Side-chain changes in a minibinder for a Methanomicrobiales protein

The binder covers a patch made of two short helical stretches and a loop, where alanines, prolines and aromatic rings lie alongside a glutamine and arginines. This surface belongs to an AMP-dependent synthetase/ligase domain-containing protein from Methanomicrobiales, and the sequence here may be one domain of it.

Target sequence: MRCGTPALIWEEKLMFLRLIEDCVGSCELVTPQLLAAPFYRGSFGTLIIPTGFANKEYSRVLPALRATKSRMERFIRSGGNLVVFGGGGEVPECYDWLPFSVRYQFAYGPREILIRRESDAVALLDGYDHTAFECDGHLTEYEGEAIAETREGDPILIEESIGEGRVILTTAHEYPSRTFITAFCSSKKETFF

Starting minibinder, 63 residues: MEKDKYYLVRDKKTGEYYIGYPEGNYFIFFEDGEVDINDVEVIFEVPEKTAKEIEKMAEERKQ

In silico complex, binder last:
């Protein structure tokens, strides 16, 4: 079994790319223009969509994700992992390319956060003060049970199992812990995009 | 759209996406097809380096 390389979808290299590389040895940068090509084929274990992907001033990632909606769903159903951060702009529908329903309220600031259920994805929140945890917003209109919420009950970390794969979606505005990165990026089976 | 540039476009009628370039009254896409230029919406420009990489991928899929 060949372990799949994680890939970060962004216009150019980020500090987050370097953090992933430091944790797991490699991470491929895939630009939105390349991702969006209808016949583009990549082979990965985990795809990562960084914070700010819906902010037109910073990136063209959201249009590319919309263009690849079917391929993204196939990737996840075939066993790929997807980790998605907050859209980072006033685009409530910025998750409309995902195979489940959720919306986004952009609102930067610290929140008191509460863990509502057990999940290995909780490691994403390790190493930070949960009484004042930086978020770029929260999720709305989510019908499932969140892993973590604000004190007011607004989801900030959810997960969905889709076929053989998994989606982790968070509005955390902090780098994930090294434990999370290692668990979700280093040993995942190679899956075609 | 400008001549000698590459774009991602979406067909307004079918919702299908293409990568290619404008030529006269048509948008020419790398899988050897064309569509009326008035039937597409530009999503974003694709830099030439990336477009050449994509064109190579399209050629490899024909073999």
């Amino acid at each position: 079994m060949r372990c799949g390389t994680p890939a970060l979808i962004w216009e150019e290299k980020l500090m987050f790319l370097r953090l992933i590389e430091d944790c797991v040895g490699s991470c491929e940068l895939v630009t939105p223009q390349l991702l969006a090509a209808p016949f583009y084929r990549g082979s990965f274990g985990t795809l990562i969509i960084p914070t700010g992907f819906a902010n037109k001033e910073y990136s063209r990632v959201l249009p590319a994700l919309r263009a690849t909606k079917s391929r993204m769903e196939r990737f996840i159903r075939s066993g790929g992992n997807l980790v998605v951060f907050g859209g980072g702009g006033e685009v409530p529908e910025c998750y409309d390319w995902l195979p489940f329903s959720v919306r986004y309220q952009f609102a930067y600031g610290p929140r008191e956060i509460l863990i509502r259920r057990e999940s290995d994805a909780v490691a994403l929140l390790d190493g930070y003060d949960h009484t004042a945890f930086e978020c770029d917003g929260h999720l709305t209109e989510y019908e499932g049970e969140a892993i973590a919420e604000t004190r007011e009950g607004d989801p900030i970390l959810i997960e969905e199992s889709i076929g053989e794969g998994r989606v982790i979606l968070t509005t955390a505005h902090e780098y994930p812990s090294r434990t999370f990165i290692t668990a979700f990026c280093s040993s995942k089976k190679e899956t075609f995009f | 759209m400008e001549k000698d540039k590459y774009y991602l476009v979406r067909d307004k009628k079918t919702g299908e996406y293409y990568i290619g370039y404008p030529e006269g009254n048509y948008f020419i896409f790398f899988e050897d097809g064309e569509v009326d230029i008035n039937d597409v919406e530009v999503i974003f420009e694709v830099p030439e380096k990336t477009a050449k990489e994509i064109e190579k991928m399209a050629e490899e899929r024909k073999q």

Nothing here is measured at the bench: all structures and outcomes are computed predictions. Each variant is made from, and compared with, the parent sequence, meaning the best design so far. Mutations are always in the binder.

In your view, is Y18F a gain or a loss for predicted binding? Seemingly neither; it is a wash. Neither tyrosine nor phenylalanine at this position in strand 2 keeps steady contact with the target, so the hydroxyl probably has little to do at the interface. The parent sequence keeps Y18.

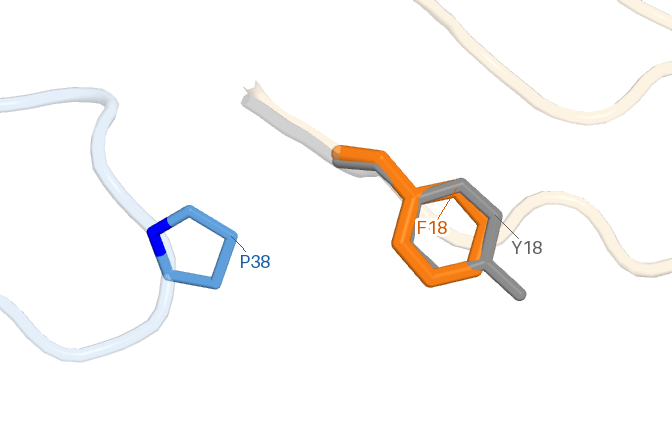
Y18F near target P38, with the old side chain in gray, the new one in orange and the target in blue. In every panel, a dashed line is a polar contact in that particular model; the text counts only contacts that most of the models share.

Is it true that I19M would leave predicted binding unaffected? No, it would rise. In strand 2, isoleucine rests against target A37 and P38, whereas methionine lies against A36 and A37. Elsewhere, binder L8 gains contact with target A36, binder Y17 with target R66, and binder I54 with target L34. A flexible, unbranched chain may let the binder settle closer over the small alanines. M19 is carried forward.

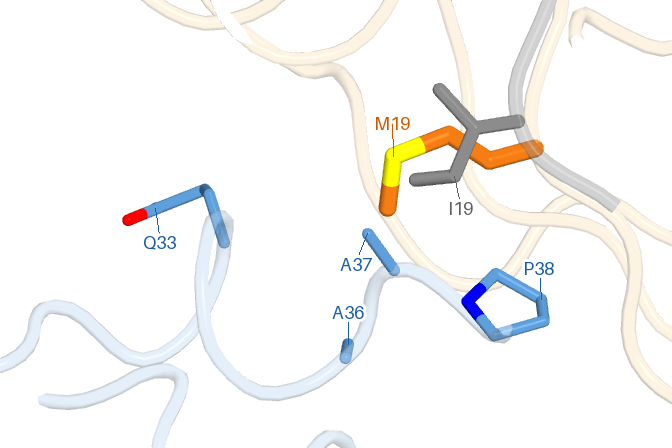
I19M beside target Q33, A36, A37 and P38.

Does I43E reduce the binder's predicted affinity? No, it seems to increase. Isoleucine in strand 6 only grazes target P63, while glutamate rests against it, perhaps using its methylene groups and leaving its charge in water. Binder L8 also reaches target P63 and A67, and binder M19 reaches target P38. These gains may outweigh what is lost: binder F30 and I54 leave target F39, and I54 also leaves target L34. E43 joins the parent sequence.

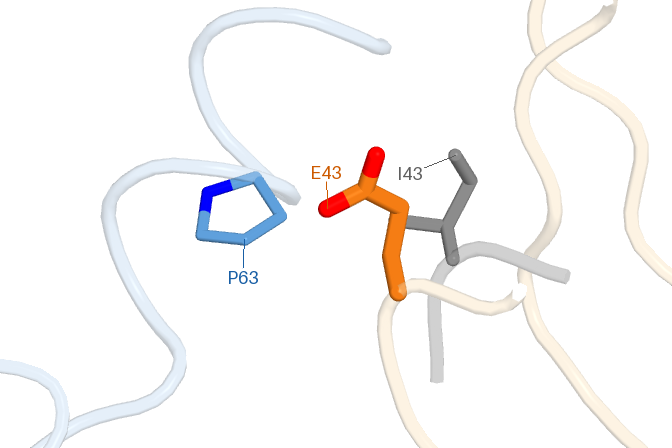
I43E beside target P63.

Would you call E31G/F44Y/E45D a gain or a loss? Seemingly a large loss in predicted binding. Glycine gives up the contacts that binder loop residue E31 makes with target P38 and F39. In strand 6, Y44 keeps target Q33, R60 and P63 and adds a hydrogen bond to the target backbone at P32, but loses A64. Binder position 45 only brushes target Q33 either way, and binder I54 loses target P38. Stripping the loop side chain is a plausible cost, though the three effects cannot be separated here. None of these mutations is kept.

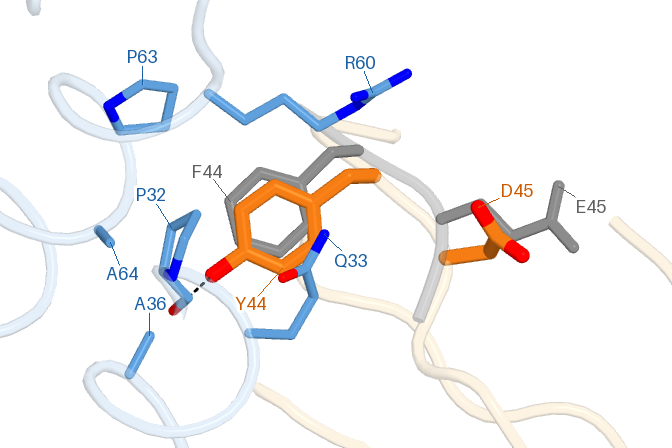
F44Y and E45D with target P32, Q33, A36, R60, P63 and A64.

Would E53Q leave modelled binding as it is? Yes, essentially. This position in helix 1 has no lasting target contact as either acid or amide, which may be why removing its charge matters so little. E53 stays.

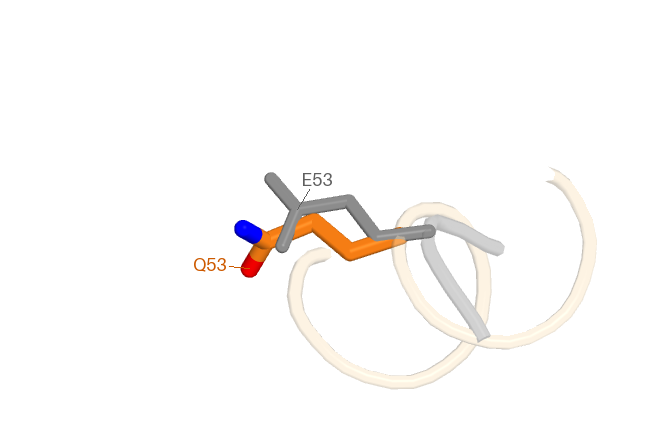
E53Q, with no target residue near enough to draw.

Does T50S/E55K/R61Y lower the computed affinity? No, it seems to increase. All three positions lie in helix 1. Binder T50 has no steady target contact in the parent sequence, but serine sits against target Q33 and hydrogen-bonds to it. Position 55 stays off the interface, and Y61 meets target F39 as arginine does, now ring to ring. Binder M19 gains target Q33, while binder F44 and I54 lose target A64 and P38, respectively. The hydrogen bond and the aromatic pairing could each help, but neither is tested alone. All three mutations are carried forward.

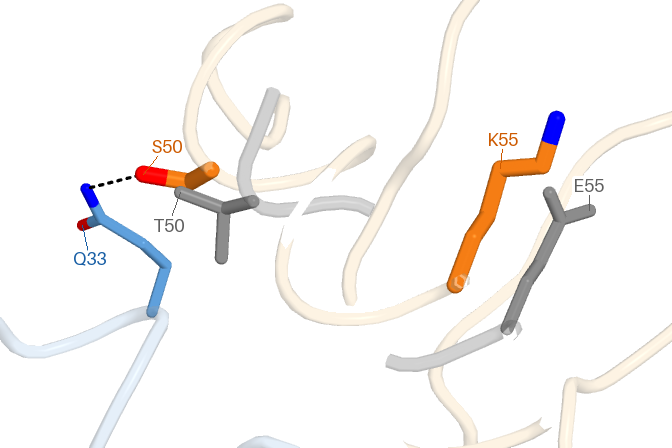
T50S and E55K, shown with target Q33.

Is F44E a gain or a loss, do you think? Seemingly a large loss in predicted binding. The binder's phenylalanine lies against target P32, Q33, R60 and P63, and with glutamate the binder can no longer be placed reliably. Proline rings and the carbon stems of polar side chains suit a broad aromatic face, which a carboxylate probably cannot replace. F44 stays.

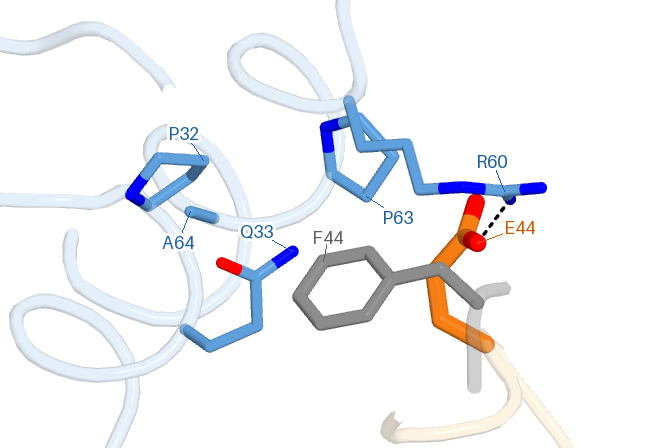
F44E among target P32, Q33, R60, P63 and A64.

Is it true that L8Y/E43Y/S50H would make no difference to predicted binding? No, it would drop sharply. In the parent sequence, L8 in strand 1 touches target A36, P63 and A67, binder E43 meets target P63, and binder S50 hydrogen-bonds to target Q33. The variant yields no dependable bound arrangement. Three bulkier side chains may crowd a close fit, but no single one can be blamed. The parent sequence stands.

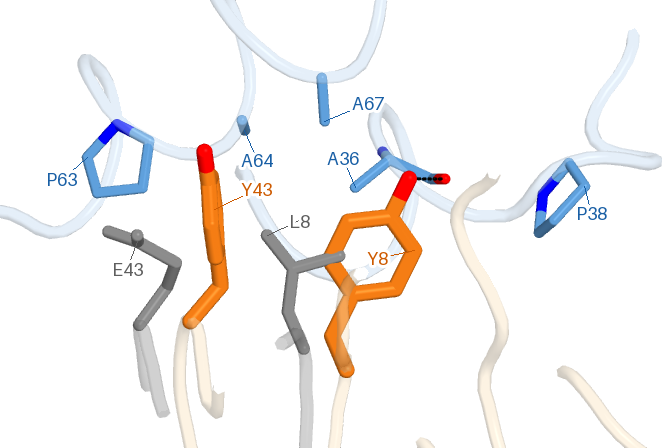
L8Y and E43Y with target A36, P38, P63, A64 and A67.

Does F44D/M57E/A58V reduce the expected affinity? Yes, it seems to decrease greatly, and where the binder sits becomes uncertain. Besides removing the F44 ring, the variant alters helix 1, where M57 meets target Y40 and A58 meets target F39. Putting acids at two largely nonpolar contacts is probably costly. That agrees with F44E, although the share of each mutation is unknown. None is retained.

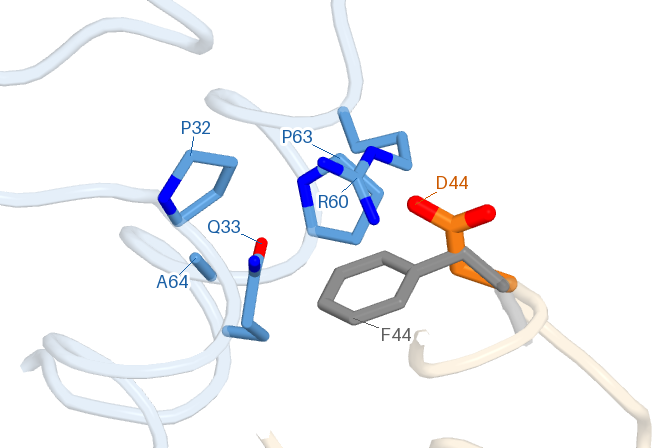
F44D, with the variant laid onto the earlier design's pose, near target P32, Q33, R60, P63 and A64.

Would you expect a gain or a loss from E45Y? Seemingly neither, as predicted binding is about level. Binder E45 in strand 6 has a backbone hydrogen bond with target R60, while tyrosine holds no steady target contact. That bond appears dispensable here. The parent sequence keeps E45.

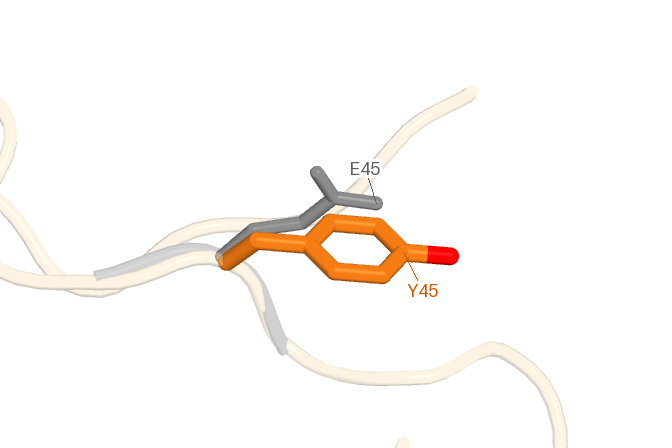
E45Y, with no target residue close enough to be shown.

Would E43S leave computed binding unaffected? No, it would drop. Serine only skims target P63, against which glutamate rests. Since branched isoleucine also makes little contact there, this position seems to reward a longer reach. E43 stays.

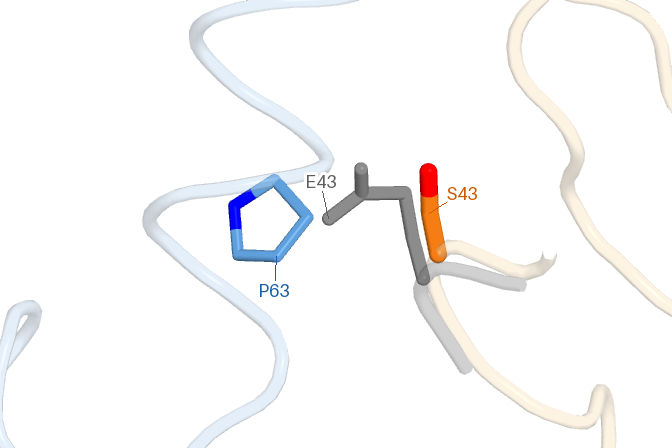
E43S beside target P63.

Does M19R weaken the predicted affinity? Yes, and seemingly by a lot. The binder's methionine nestles among target Q33, A36, A37 and P38, whereas arginine gives no trustworthy model of the complex. Both chains are long and flexible, so the likely trouble is burying a bulky charged group on a mostly nonpolar patch. M19 is kept.

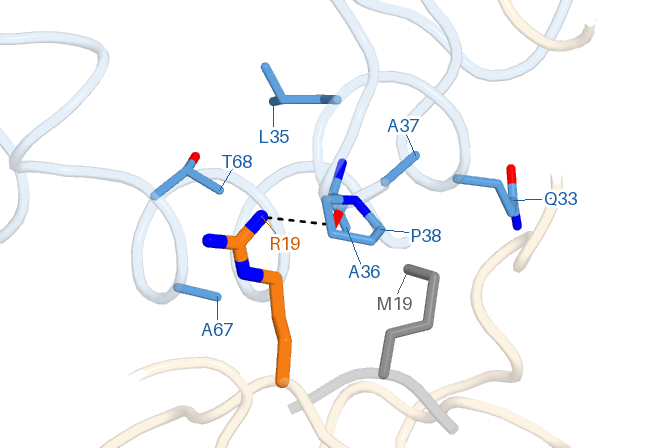
M19R with target residues including Q33, A36, A37 and P38.

Is L8I a gain or a loss, in your view? Seemingly a large loss in modelled binding. Leucine bridges target A36, P63 and A67, but isoleucine merely brushes A36, and a new contact between binder I54 and target F39 does not compensate. The two are similarly hydrophobic isomers, so shape is the likely cause: branching next to the backbone may keep isoleucine from filling the same space. L8 remains.

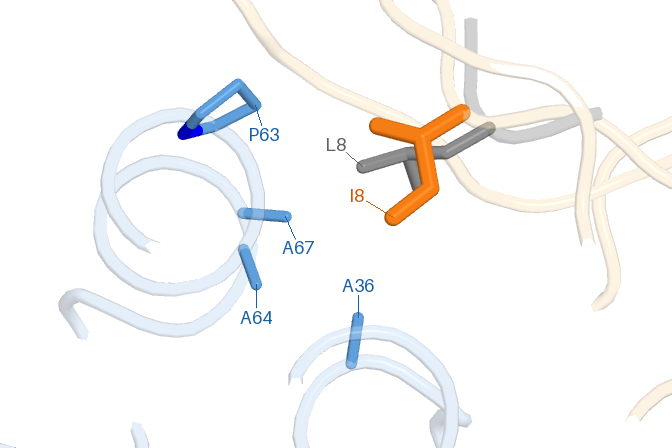
L8I with target A36, P63, A64 and A67.

Is it true that Y17L would leave predicted binding unchanged? No, it would fall steeply. Tyrosine in strand 2 lies against target R66 and A67, while leucine keeps A67 and trades R66 for P38. Binder L8 moves off target P63 and A67 and picks up P38, and binder M19 loses target Q33. Binder R10 gains a hydrogen bond to the backbone of target A67, and binder F44 reaches target A36. Such widespread changes suggest that the binder shifts into a poorer fit. Y17 stays.

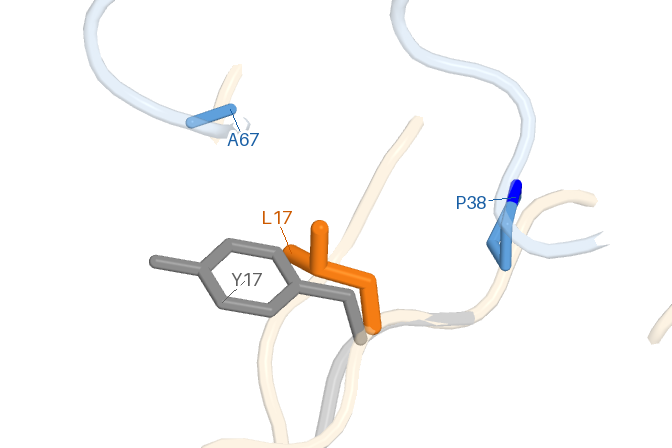
Y17L near target P38 and A67, with the old binder laid onto the new pose.

Does Y17R reduce the modelled affinity? Yes, it seems to decrease greatly. Arginine keeps target A67 but loses R66, and binder L8 loses target A36. Repulsion between the two arginines may contribute, but neutral leucine also fares badly, so loss of the tyrosine ring is the likelier shared cause. The parent sequence is unchanged.

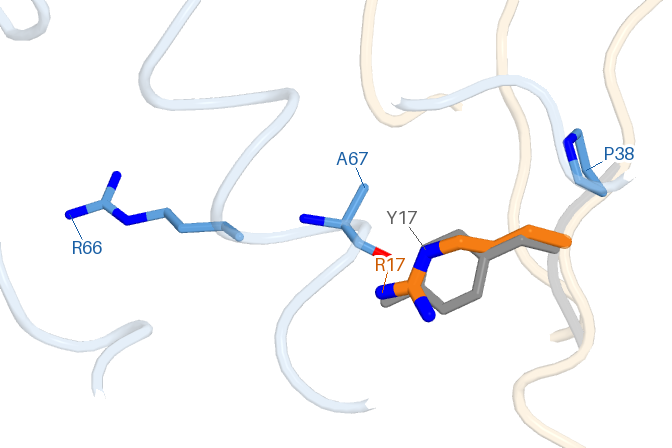
Y17R near target P38, R66 and A67, with the old binder laid onto the new pose.

Would you judge E31R a gain or a loss? Seemingly a loss in predicted binding. The binder's loop glutamate lies against target P38 and F39. Arginine keeps F39 but swaps its packing against P38 for a hydrogen bond to that residue's backbone. The packing may be worth more than the bond, though the reversed charge could also matter. E31 is retained.

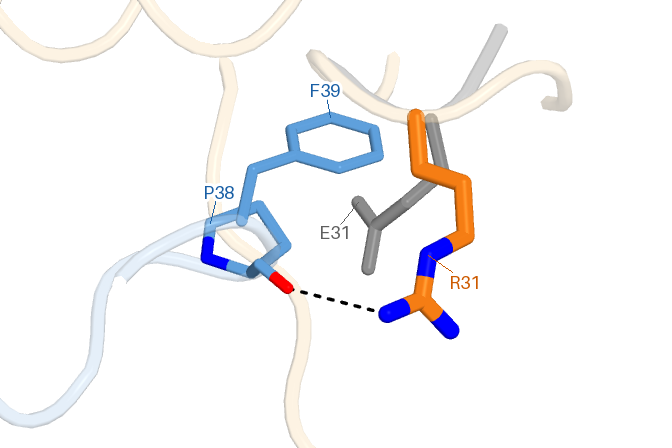
E31R beside target P38 and F39.

The best design overall carries I19M/I43E/T50S/E55K/R61Y. It is predicted to bind far better than the start, and its interface is modelled with confidence.

Final sequence: MEKDKYYLVRDKKTGEYYMGYPEGNYFIFFEDGEVDINDVEVEFEVPEKSAKEIKKMAEEYKQ

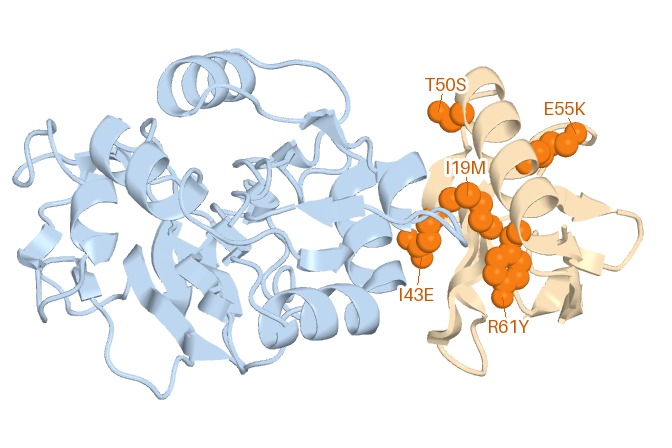
The whole final complex, with the target pale blue, the binder pale orange and side chains that differ from the start as orange spheres.

For this target, the predictions favor a closely fitted, mostly nonpolar center: binder L8 across target A36, P63 and A67, binder M19 over target Q33 and A36 to P38, binder Y17 against target R66 and A67, and binder F44 against target P32, Q33, R60 and P63. Around it, they favor glutamates at binder positions 31 and 43, which reach target P38 and F39, and P63, respectively. In helix 1, S50 bonded to target Q33 and Y61 on target F39 are supported only as a group with K55. Binder positions 18, 45 and 53 tolerate the mutations tried.

The predictions argue against arginine at binder position 19 or 31, an acid at 44, losing the ring at 17, shortening 43 to serine, and enlarging 8, 43 and 50 together. At position 8 they ask for shape as well as hydrophobicity, and even isoleucine is a poor stand-in for leucine.